Designing a minibinder for a secreted bacterial protein with a murein hydrolase domain

The starting design is a 65-residue minibinder that lays its second helix across a mostly helical patch near the N-terminus of its target, a secreted bacterial protein containing a murein hydrolase domain. The structures here are computed, and the effects on binding, however plausible, are predictions that have not been measured.

Target sequence: MQKEEKKIGAILEHYEEYPEELLDMLTRNMAMLDFVLDYPQKKGQVFADSIGEVTKGEVPLLLQWDERWGYGDYGTSSVAVSGCAPTALSMVIAGLTGENRVTPYTVAQYAQENGYYVPGVGTSWDLMEEGARQFGVEGTKMKLSEHEVMTMLQFGYPIICSMMPGDFTTSGHFIVLSALEDGKIRVKDPNSAERSEKLWDYETLESQIKGLWVFIESK

Starting binder sequence: MSKFFDFDFDSPFDEEFEKKVEKETEEFLDEYGDKVESEEEEKKLMRKYFRLILELMYEYYKEKN

Backbone model:
């Protein structure tokens, strides 16, 4: 196993092979070190057609920069860079249906092929409603209300949120509110295992939410 | 300024290193922040900045490992 400085040194030695967006993400999150290091050899490739073992009723954490799918193309970049919404939806699909073959890359390809990717902007909010039905789930846009959010989570309905700049992003992002635990909210953040390991107060999240959708299993 | 760099929540780096990065970021912005005349110059400057940060992280881990 290489030490961190040797991996960083290798990146610096071949610096021009690395896209600006991945370098930016790496400087903010050293957990991405192995992913970024391998980018020149793995770019554009997909290494898995499943997310592994899933348990129906439990929303798994999936990271958009997971080596299994993060190198795959999405728009003008990769799932790792632009795939937060496809990754969030993939988590919800797995949790609600128990299906493990709808990966972040699968959702990203569907979104791109069906007009849910908007060049220069990212993933369209329509993916969360009409697009999600393709995968056996239904998203319904909801009003931002503590009572409604906590009630939906209490009943086991996950919520995807589009986020403004704050604790989760500098520009825009999607996260999953996956469960209510001890009166607080379990977040599954496609970009951060660390933010996904803690519980969040509703008030903290409320000030940062731009839009949100509650999900149920179809059929 | 805030768009160029912000440490992630729950950083693995110690407080002394984070303050060093903040100081280097401020010096970088003071030297180059008003010189951006085009999108291409901004991209070059951003890559220079990311390299600076990675070099600092390289030295940090070199001392710890």
């Amino acid at each position: 196993m290489q030490k961190e400085e040797k991996k960083i040194g290798a990146i610096l030695e071949h610096y021009e092979e690395y896209p600006e967006e991945l370098l930016d993400m790496l400087t903010r999150n050293m957990a991405m070190l192995d992913f970024v290091l391998d980018y020149p050899q793995k770019k554009g490739q997909v290494f898995a057609d499943s997310i592994g073992e899933v348990t129906k009723g439990e929303v798994p954490l999936l990271l958009q920069w997971d080596e299994r799918w993060g190198y795959g193309d999405y728009g003008t970049s990769s799932v790792a860079v632009s795939g937060c919404a496809p990754t969030a939806l993939s988590m919800v699909i797995a949790g609600l249906t128990g299906e493990n073959r709808v990966t972040p890359y699968t959702v990203a390809q569907y979104a791109q092929e069906n007009g849910y990717y908007v060049p220069g902007v990212g993933t369209s909010w329509d993916l969360m409603e009409e697009g999600a039905r393709q995968f056996g789930v239904e998203g319904t846009k909801m009003k931002l209300s503590e009572h409604e959010v906590m009630t939906m989570l209490q009943f086991g309905y996950p919520i995807i949120c589009s986020m403004m700049p704050g604790d989760f992003t500098t520009s825009g992002h999607f996260i999953v509110l996956s469960a209510l635990e001890d009166g607080k909210i379990r977040v599954k953040d496609p970009n951060s295992a660390e933010r996904s390991e803690k519980l969040w107060d509703y008030e903290t999240l409320e000030s940062q939410i731009k839009g949100l959708w509650v999900f149920i299993e179809s059929k | 300024m805030s768009k160029f760099f912000d440490f992630d929540f729950d950083s693995p780096f110690d407080e002394e290193f984070e303050k060093k990065v903040e100081k280097e970021t401020e010096e970088f912005l003071d030297e180059y922040g008003d010189k951006v005349e085009s999108e291409e110059e901004e991209k070059k400057l951003m890559r220079k900045y990311f390299r600076l940060i990675l070099e600092l992280m390289y030295e940090y881990y070199k001392e710890k490992n």

Residues belong to the binder unless marked as the target's. On the second helix, Phe50, Ile53, Leu54 and Met57 cover a surface that includes target Leu12, Leu23, Leu26, Thr27 and Met30. Arg47 and Arg51 meet target Tyr15, while Tyr58 and Tyr61 lie near target Glu5. The binder's N-terminal loop hydrogen-bonds through its backbone to target Arg28. Each variant is compared with the incumbent, the best design so far.

The first variant changes Phe5 to Val, Phe50 to Gln and Arg51 to Leu. Phe5 grazes target Arg28, Phe50 covers target Glu20, Leu23, Asp24 and Thr27, and Arg51 lies against target Leu12 and Tyr15. Predicted binding is weaker. Gln50 has only a hydrogen bond to the target Glu20 backbone, and Leu51 leaves target Leu12, so lost packing is a likely cost.

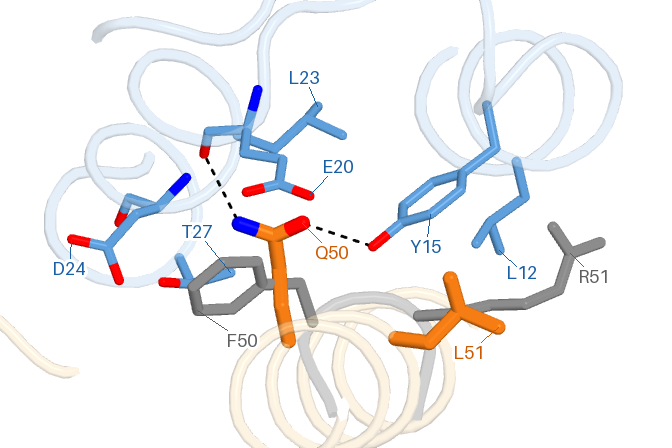
Phe50 to Gln and Arg51 to Leu near target Leu12, Tyr15 and Leu23, with old side chains gray, new ones orange and target residues blue. These views use one predicted model apiece and draw its polar contacts as dashes; some don't hold up in repeat predictions, and the text doesn't count them.

Next come Lys3 to Arg, Glu55 to Asp and Tyr61 to Arg. The old residues meet, respectively, target Arg28, Leu12, and the cluster of Glu4, Glu5 and Ile8. The set is predicted to be severely damaging. No reliable placement emerges, so contacts cannot identify the cause.

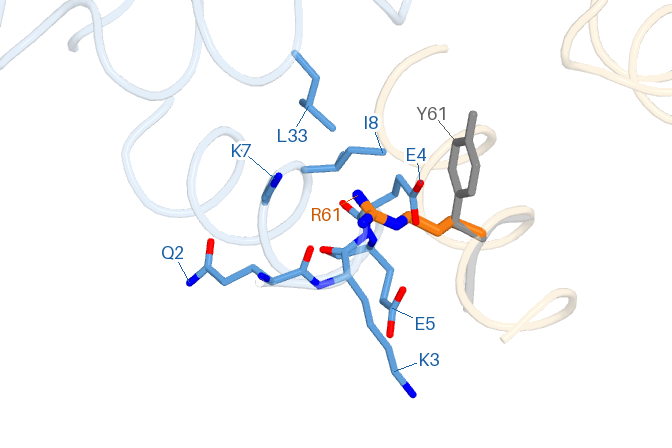
Tyr61 to Arg, overlaid on the incumbent's pose, near target Glu4, Glu5 and Ile8.

Phe5 to Lys and Asp6 to Asn alter the loop beside target Arg28, while Phe50 to Ile replaces the ring over target Leu23 and Thr27. The swaps are predicted to be tolerated, with little net change. Ile50 keeps target Glu20, Leu23 and Asp24, suggesting that a ring is dispensable here. The Phe4 and Asn6 backbones lose their bonds to target Arg28, perhaps offset by Leu54 reaching target Tyr15 and Leu23.

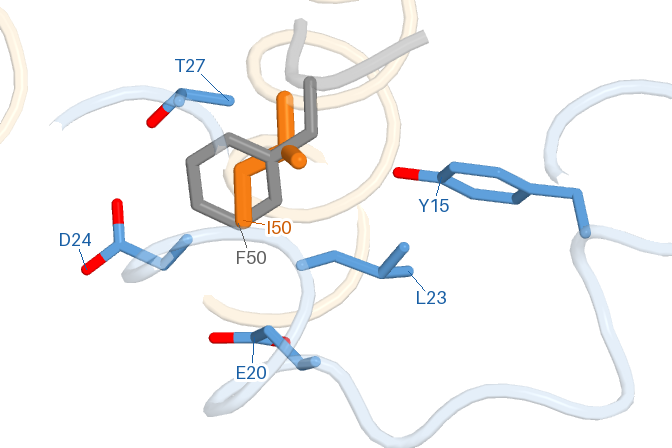
Phe50 to Ile beside target Glu20, Leu23, Asp24 and Thr27.

Another variant takes Phe13 to Leu, Phe50 to Met and Arg51 to Phe, at positions touching target Met30, Leu23 and Tyr15 respectively. It comes out behind in the prediction. Leu13 leaves target Met30. Phe51 still rests on target Leu12 and Tyr15, but positions 47 and 51 both lose their hydrogen bonds to that tyrosine, which may outweigh the retained packing.

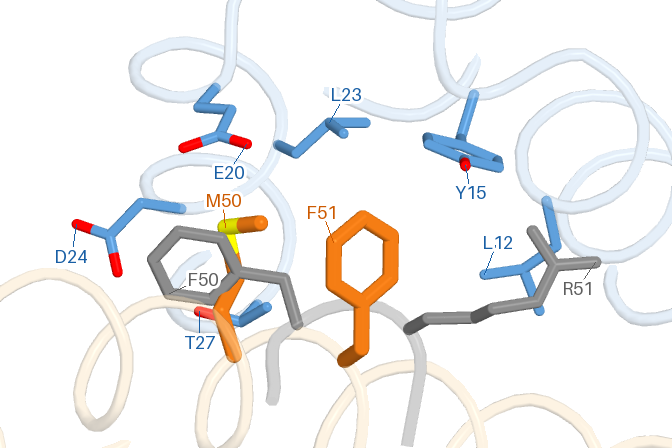
Phe50 to Met and Arg51 to Phe near target Leu12, Tyr15 and Leu23.

Asp8 to Gly, Arg51 to Tyr and Leu54 to Phe follow. Asp8 brushes target Arg28, Arg51 meets target Tyr15, and Leu54 nestles among target Ile8, Leu12, Leu26 and Thr27. The combination is computed to be highly unfavorable, and its pose is uncertain. A ring at 54 may be too bulky, though that swap is not isolated.

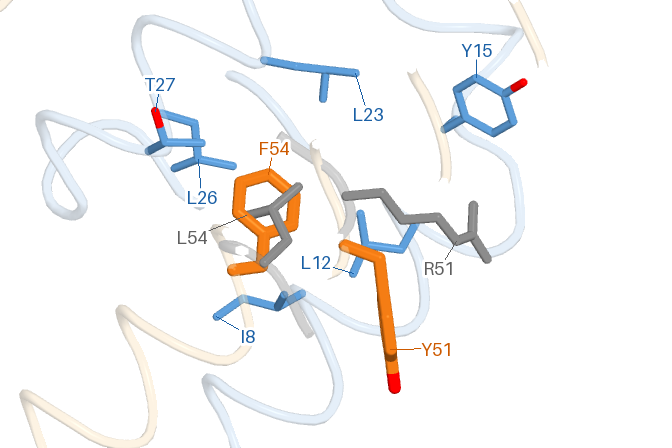
Leu54 to Phe and Arg51 to Tyr among target Ile8, Leu12, Tyr15 and Leu26.

Leu54 to Phe is then combined with Lys3 to Phe and Arg47 to His. Lys3 bonds through its backbone to target Arg28, and Arg47 hydrogen-bonds to target Tyr15 and Tyr18 and forms a salt bridge with target Glu16. This variant is predicted to bind far more weakly, with no dependable arrangement. Crowding at 54 is again plausible, but so is disruption of the Arg47 network.

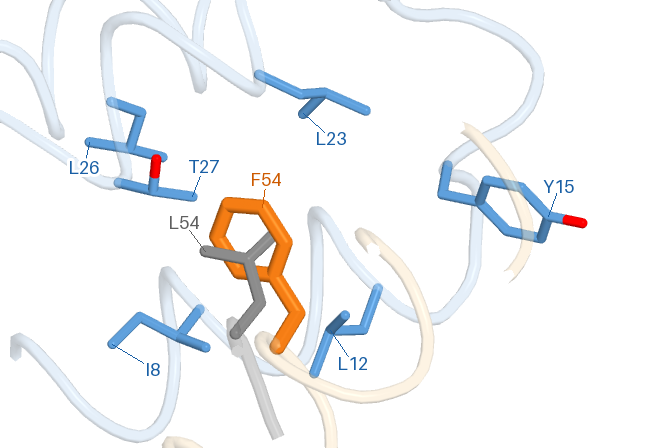
Leu54 to Phe beside target Ile8, Leu12, Leu26 and Thr27.

Arg47 to Gln and Arg51 to Lys change the pair around target Tyr15, and Lys62 to Arg changes a neighbor of target Glu5. Predicted binding is weaker. Gln47 bonds to the target backbone but cannot form the salt bridge with target Glu16, and Lys51 loses target Leu12 and its bond to target Tyr15. Arg62 keeps its contact, so the first two swaps seem the likelier causes.

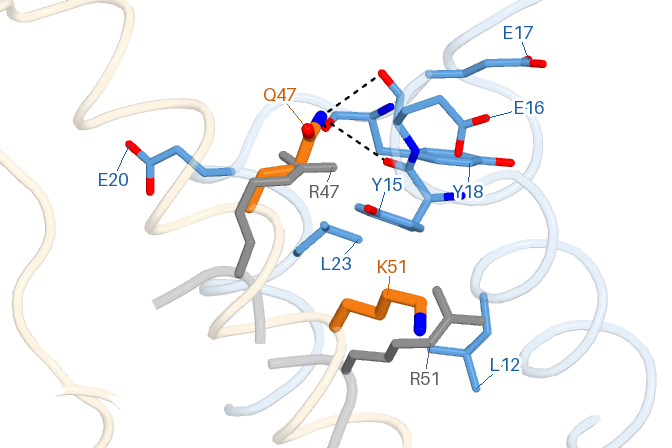
Arg47 to Gln and Arg51 to Lys around target Tyr15, Glu16 and Tyr18.

Phe4 to Leu, Arg51 to Tyr and Glu55 to Met involve a backbone bond to target Arg28 and two side chains touching target Leu12. The variant falls far behind in the prediction. The model cannot place it with confidence, leaving the loss unexplained.

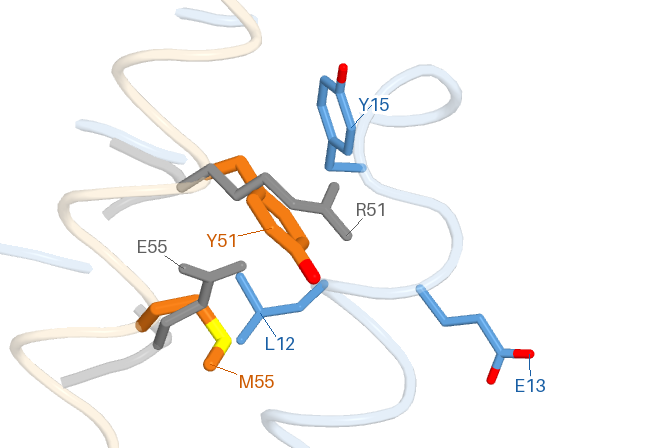
Arg51 to Tyr and Glu55 to Met near target Leu12, Glu13 and Tyr15.

Asp8 to Glu and Phe9 to Ile change loop residues with little or no target contact, while Leu54 to Glu changes the residue between target Leu12 and Leu26. The result is computed to be strongly unfavorable, without a settled pose. Burying a carboxylate among nonpolar side chains is the probable problem.

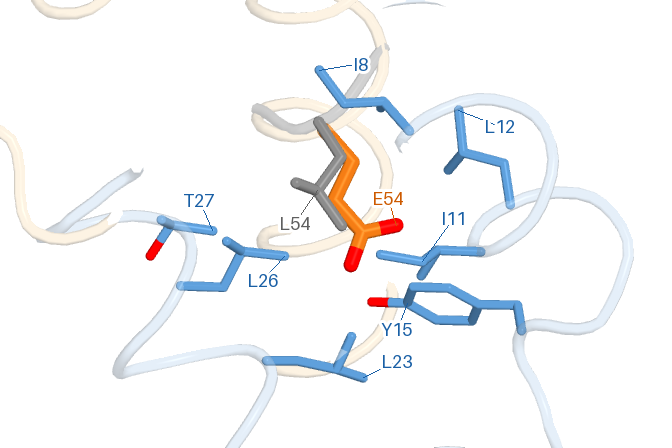
Leu54 to Glu, overlaid on the incumbent's pose, among target Ile8, Leu12 and Leu26.

The next swaps are Phe9 to His, Lys43 to Glu and Arg51 to Leu. Phe9 has no steady partner, Lys43 touches target Glu20, and Arg51 spans target Leu12 and Tyr15. They are predicted to be damaging. Glu43 puts negative charge near target Glu20, Leu51 again misses target Leu12, and Arg47 loosens its hold on target Tyr15. Repulsion and lost contact may both contribute.

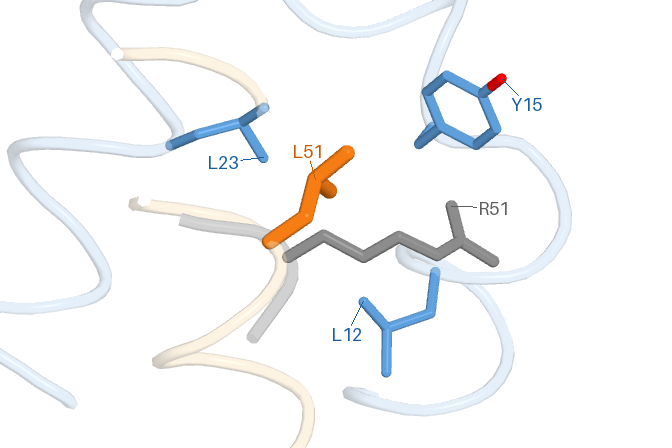
Arg51 to Leu beside target Leu12, Tyr15 and Leu23.

Ser11 to Gln and Met46 to Thr alter residues without steady target contacts, and Met57 to Leu alters one lying on target Thr27 and Met30. This variant is predicted to bind more tightly and becomes the incumbent, carrying all three swaps forward. Gln11 rests against target Met30 and hydrogen-bonds to its backbone, Thr46 reaches target Glu20, and Leu57 keeps target Met30. Phe13 leaves that methionine, but Phe7 settles on target Thr27 and Arg28, and Asp10 escapes the like charge of target Glu194. A better-seated loop may explain the gain, though no single swap can be credited.

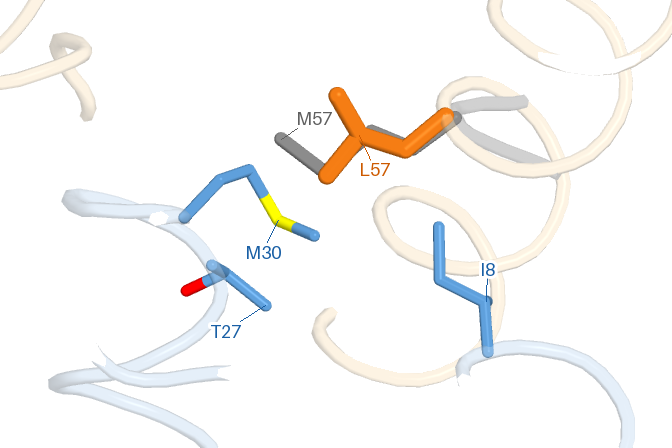
Met57 to Leu near target Ile8, Thr27 and Met30.

On this incumbent, Gln11 to Arg, Lys43 to Glu and Arg51 to Ile replace a partner of target Met30, a faint contact with target Glu20, and a partner of target Leu12 and Tyr15. Predicted binding is weaker. Arg11 turns to target Glu194, Ile51 keeps only target Tyr15, and Arg47 loses its salt bridge. Both the loop and the helix appear less well anchored.

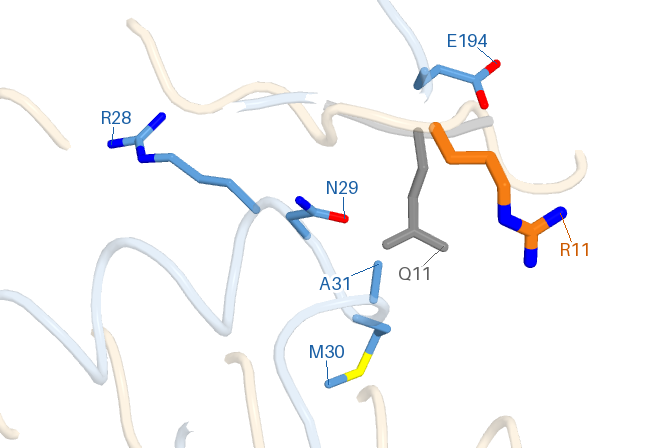
Gln11 to Arg near target Met30 and Glu194.

Lys3 to Asn, Asp8 to Asn and Tyr58 to Met come next. Lys3 now pairs with target Glu20, Asp8 skims target Arg28, and Tyr58 covers target Glu5, Ile8 and Gly9. The prediction is essentially unchanged, and the incumbent stays. The Lys3 salt bridge disappears, but the Asn8 backbone bonds to target Arg28 and Met58 touches target Glu5, Ile8 and Leu12, so gains and losses may cancel.

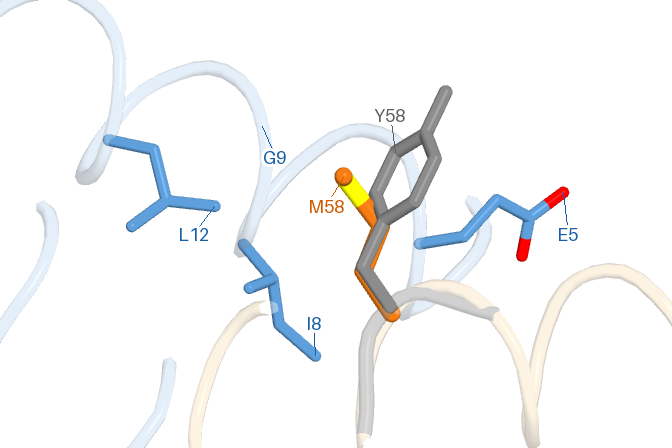
Tyr58 to Met beside target Glu5, Ile8, Gly9 and Leu12.

Phe7 to Gln, Thr46 to Val and Phe50 to Ile change residues touching, respectively, target Thr27 and Arg28, target Glu20, and the patch around target Leu23. The set is computed to be unfavorable. Val46 keeps its contact, Ile50 covers only target Leu23 and Asp24, and Gln7 trades packing for a bond to the target Thr27 backbone. Since Ile50 appeared in a tolerated variant, losing the Phe7 ring is the likelier cost.

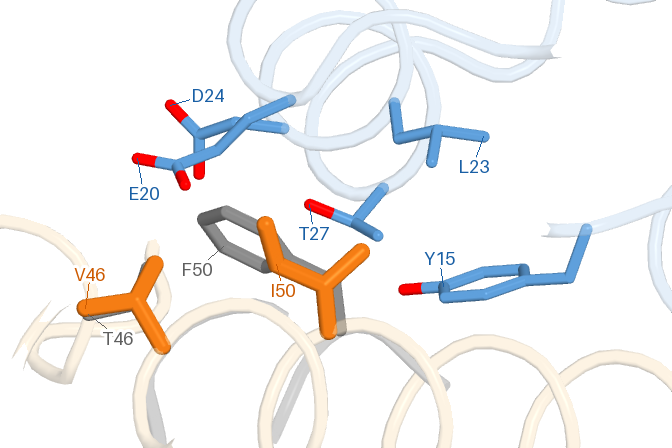
Phe50 to Ile and Thr46 to Val near target Glu20, Leu23 and Asp24.

Gln11 to Lys, Thr46 to His and Ile53 to Arg replace contacts with target Met30, Glu20 and Thr27 respectively. Predicted binding is much weaker, and the binder shifts. His46 and Arg53 form new hydrogen bonds, but Lys11 has no steady partner, Phe7 lifts away, and Asp10 loses its backbone bond to target Arg28. The added polar contacts apparently cannot make up for an unseated loop.

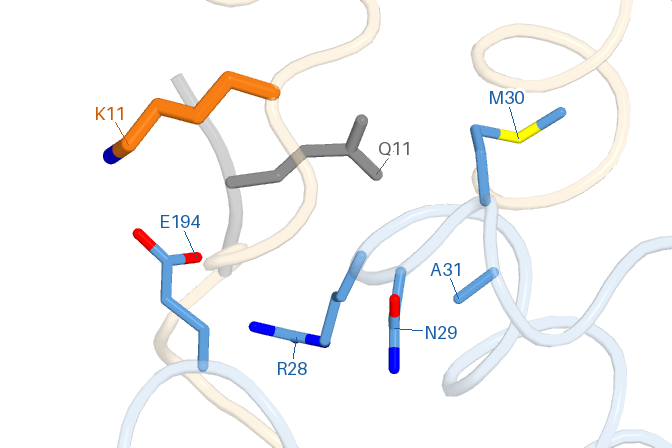
Gln11 to Lys near target Arg28, Asn29 and Met30.

Phe7 to Met, Arg51 to Lys and Leu57 to Ala act on residues touching target Arg28, Tyr15 and Met30 respectively. They are predicted to be very damaging, and no trustworthy pose results. Each side chain becomes smaller, so thinner packing is a possible but unconfirmed reason.

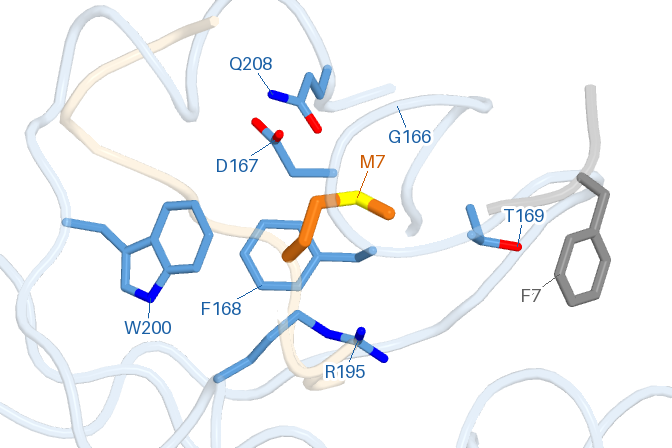
Phe7 to Met, overlaid on the incumbent's pose, with target Phe168, Arg195 and Trp200.

Gly33 to Leu, Phe50 to Ile and Arg51 to Tyr are combined next. Gly33, on the first helix, has no steady target contact, Phe50 covers the patch around target Leu23, and Arg51 meets target Leu12 and Tyr15. The variant comes out ahead in the prediction and becomes the incumbent. Ile50 keeps target Glu20, Leu23 and Asp24, and Phe4 moves onto target Glu20, Glu21 and Asp24, perhaps using freed space. Tyr51 touches target Leu12 and Tyr15 and retains the backbone bond to the latter. Leu33 stays off the target but might stiffen its helix. Ile50 and Tyr51 each appeared in variants that fell behind, so their value seems to depend on the accompanying swaps.

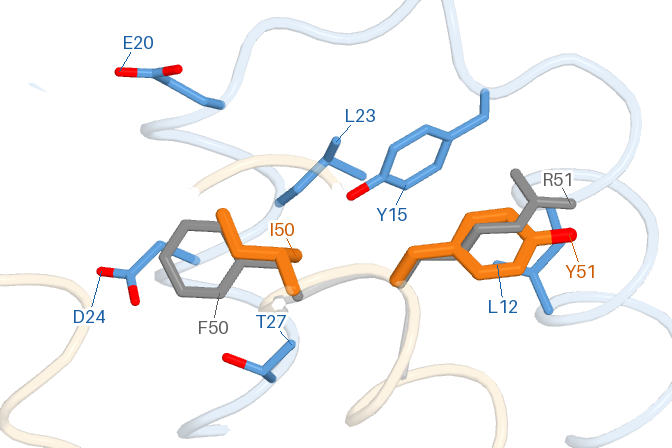
Phe50 to Ile and Arg51 to Tyr near target Leu12, Tyr15, Leu23 and Asp24.

This design is the best overall, with a confidently modelled interface and predicted binding far stronger than at the start. It carries Gln11, Leu33, Thr46, Ile50, Tyr51 and Leu57.

Final binder sequence: MSKFFDFDFDQPFDEEFEKKVEKETEEFLDEYLDKVESEEEEKKLTRKYIYLILELLYEYYKEKN

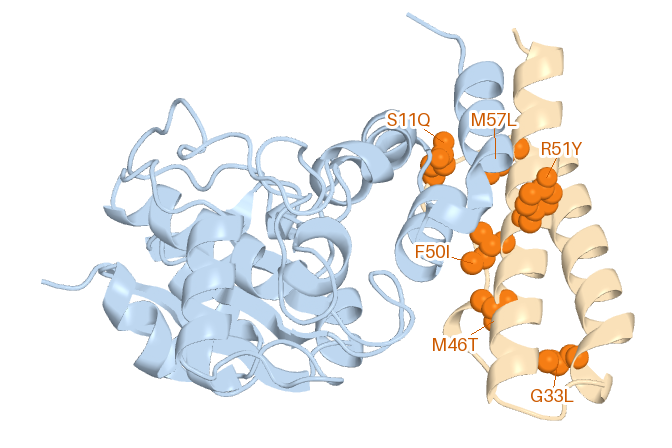
The whole final complex, with the target pale blue, the binder pale orange and side chains that differ from the start as orange spheres.

For this target, the predictions favor a nonpolar helical face, with Ile50 over target Leu23, Ile53 on target Thr27, Leu54 between target Leu12 and Leu26, and Leu57 on target Met30. They favor Arg47 for the target Glu16 charge and nearby backbone, and a large residue at 51 that spans target Leu12 and Tyr15 while preserving the hydrogen bonds there. In the loop, they favor aromatic Phe4 and Phe7, backbone bonds to target Arg28, and a neutral amide at 11 beside target Met30. Position 58 seems to accept Tyr or Met. Although each was tested only alongside other swaps, the predictions argue against a ring or an acid at 54, an acid at 43, a positive charge at 11, and Leu, Ile or Lys at 51.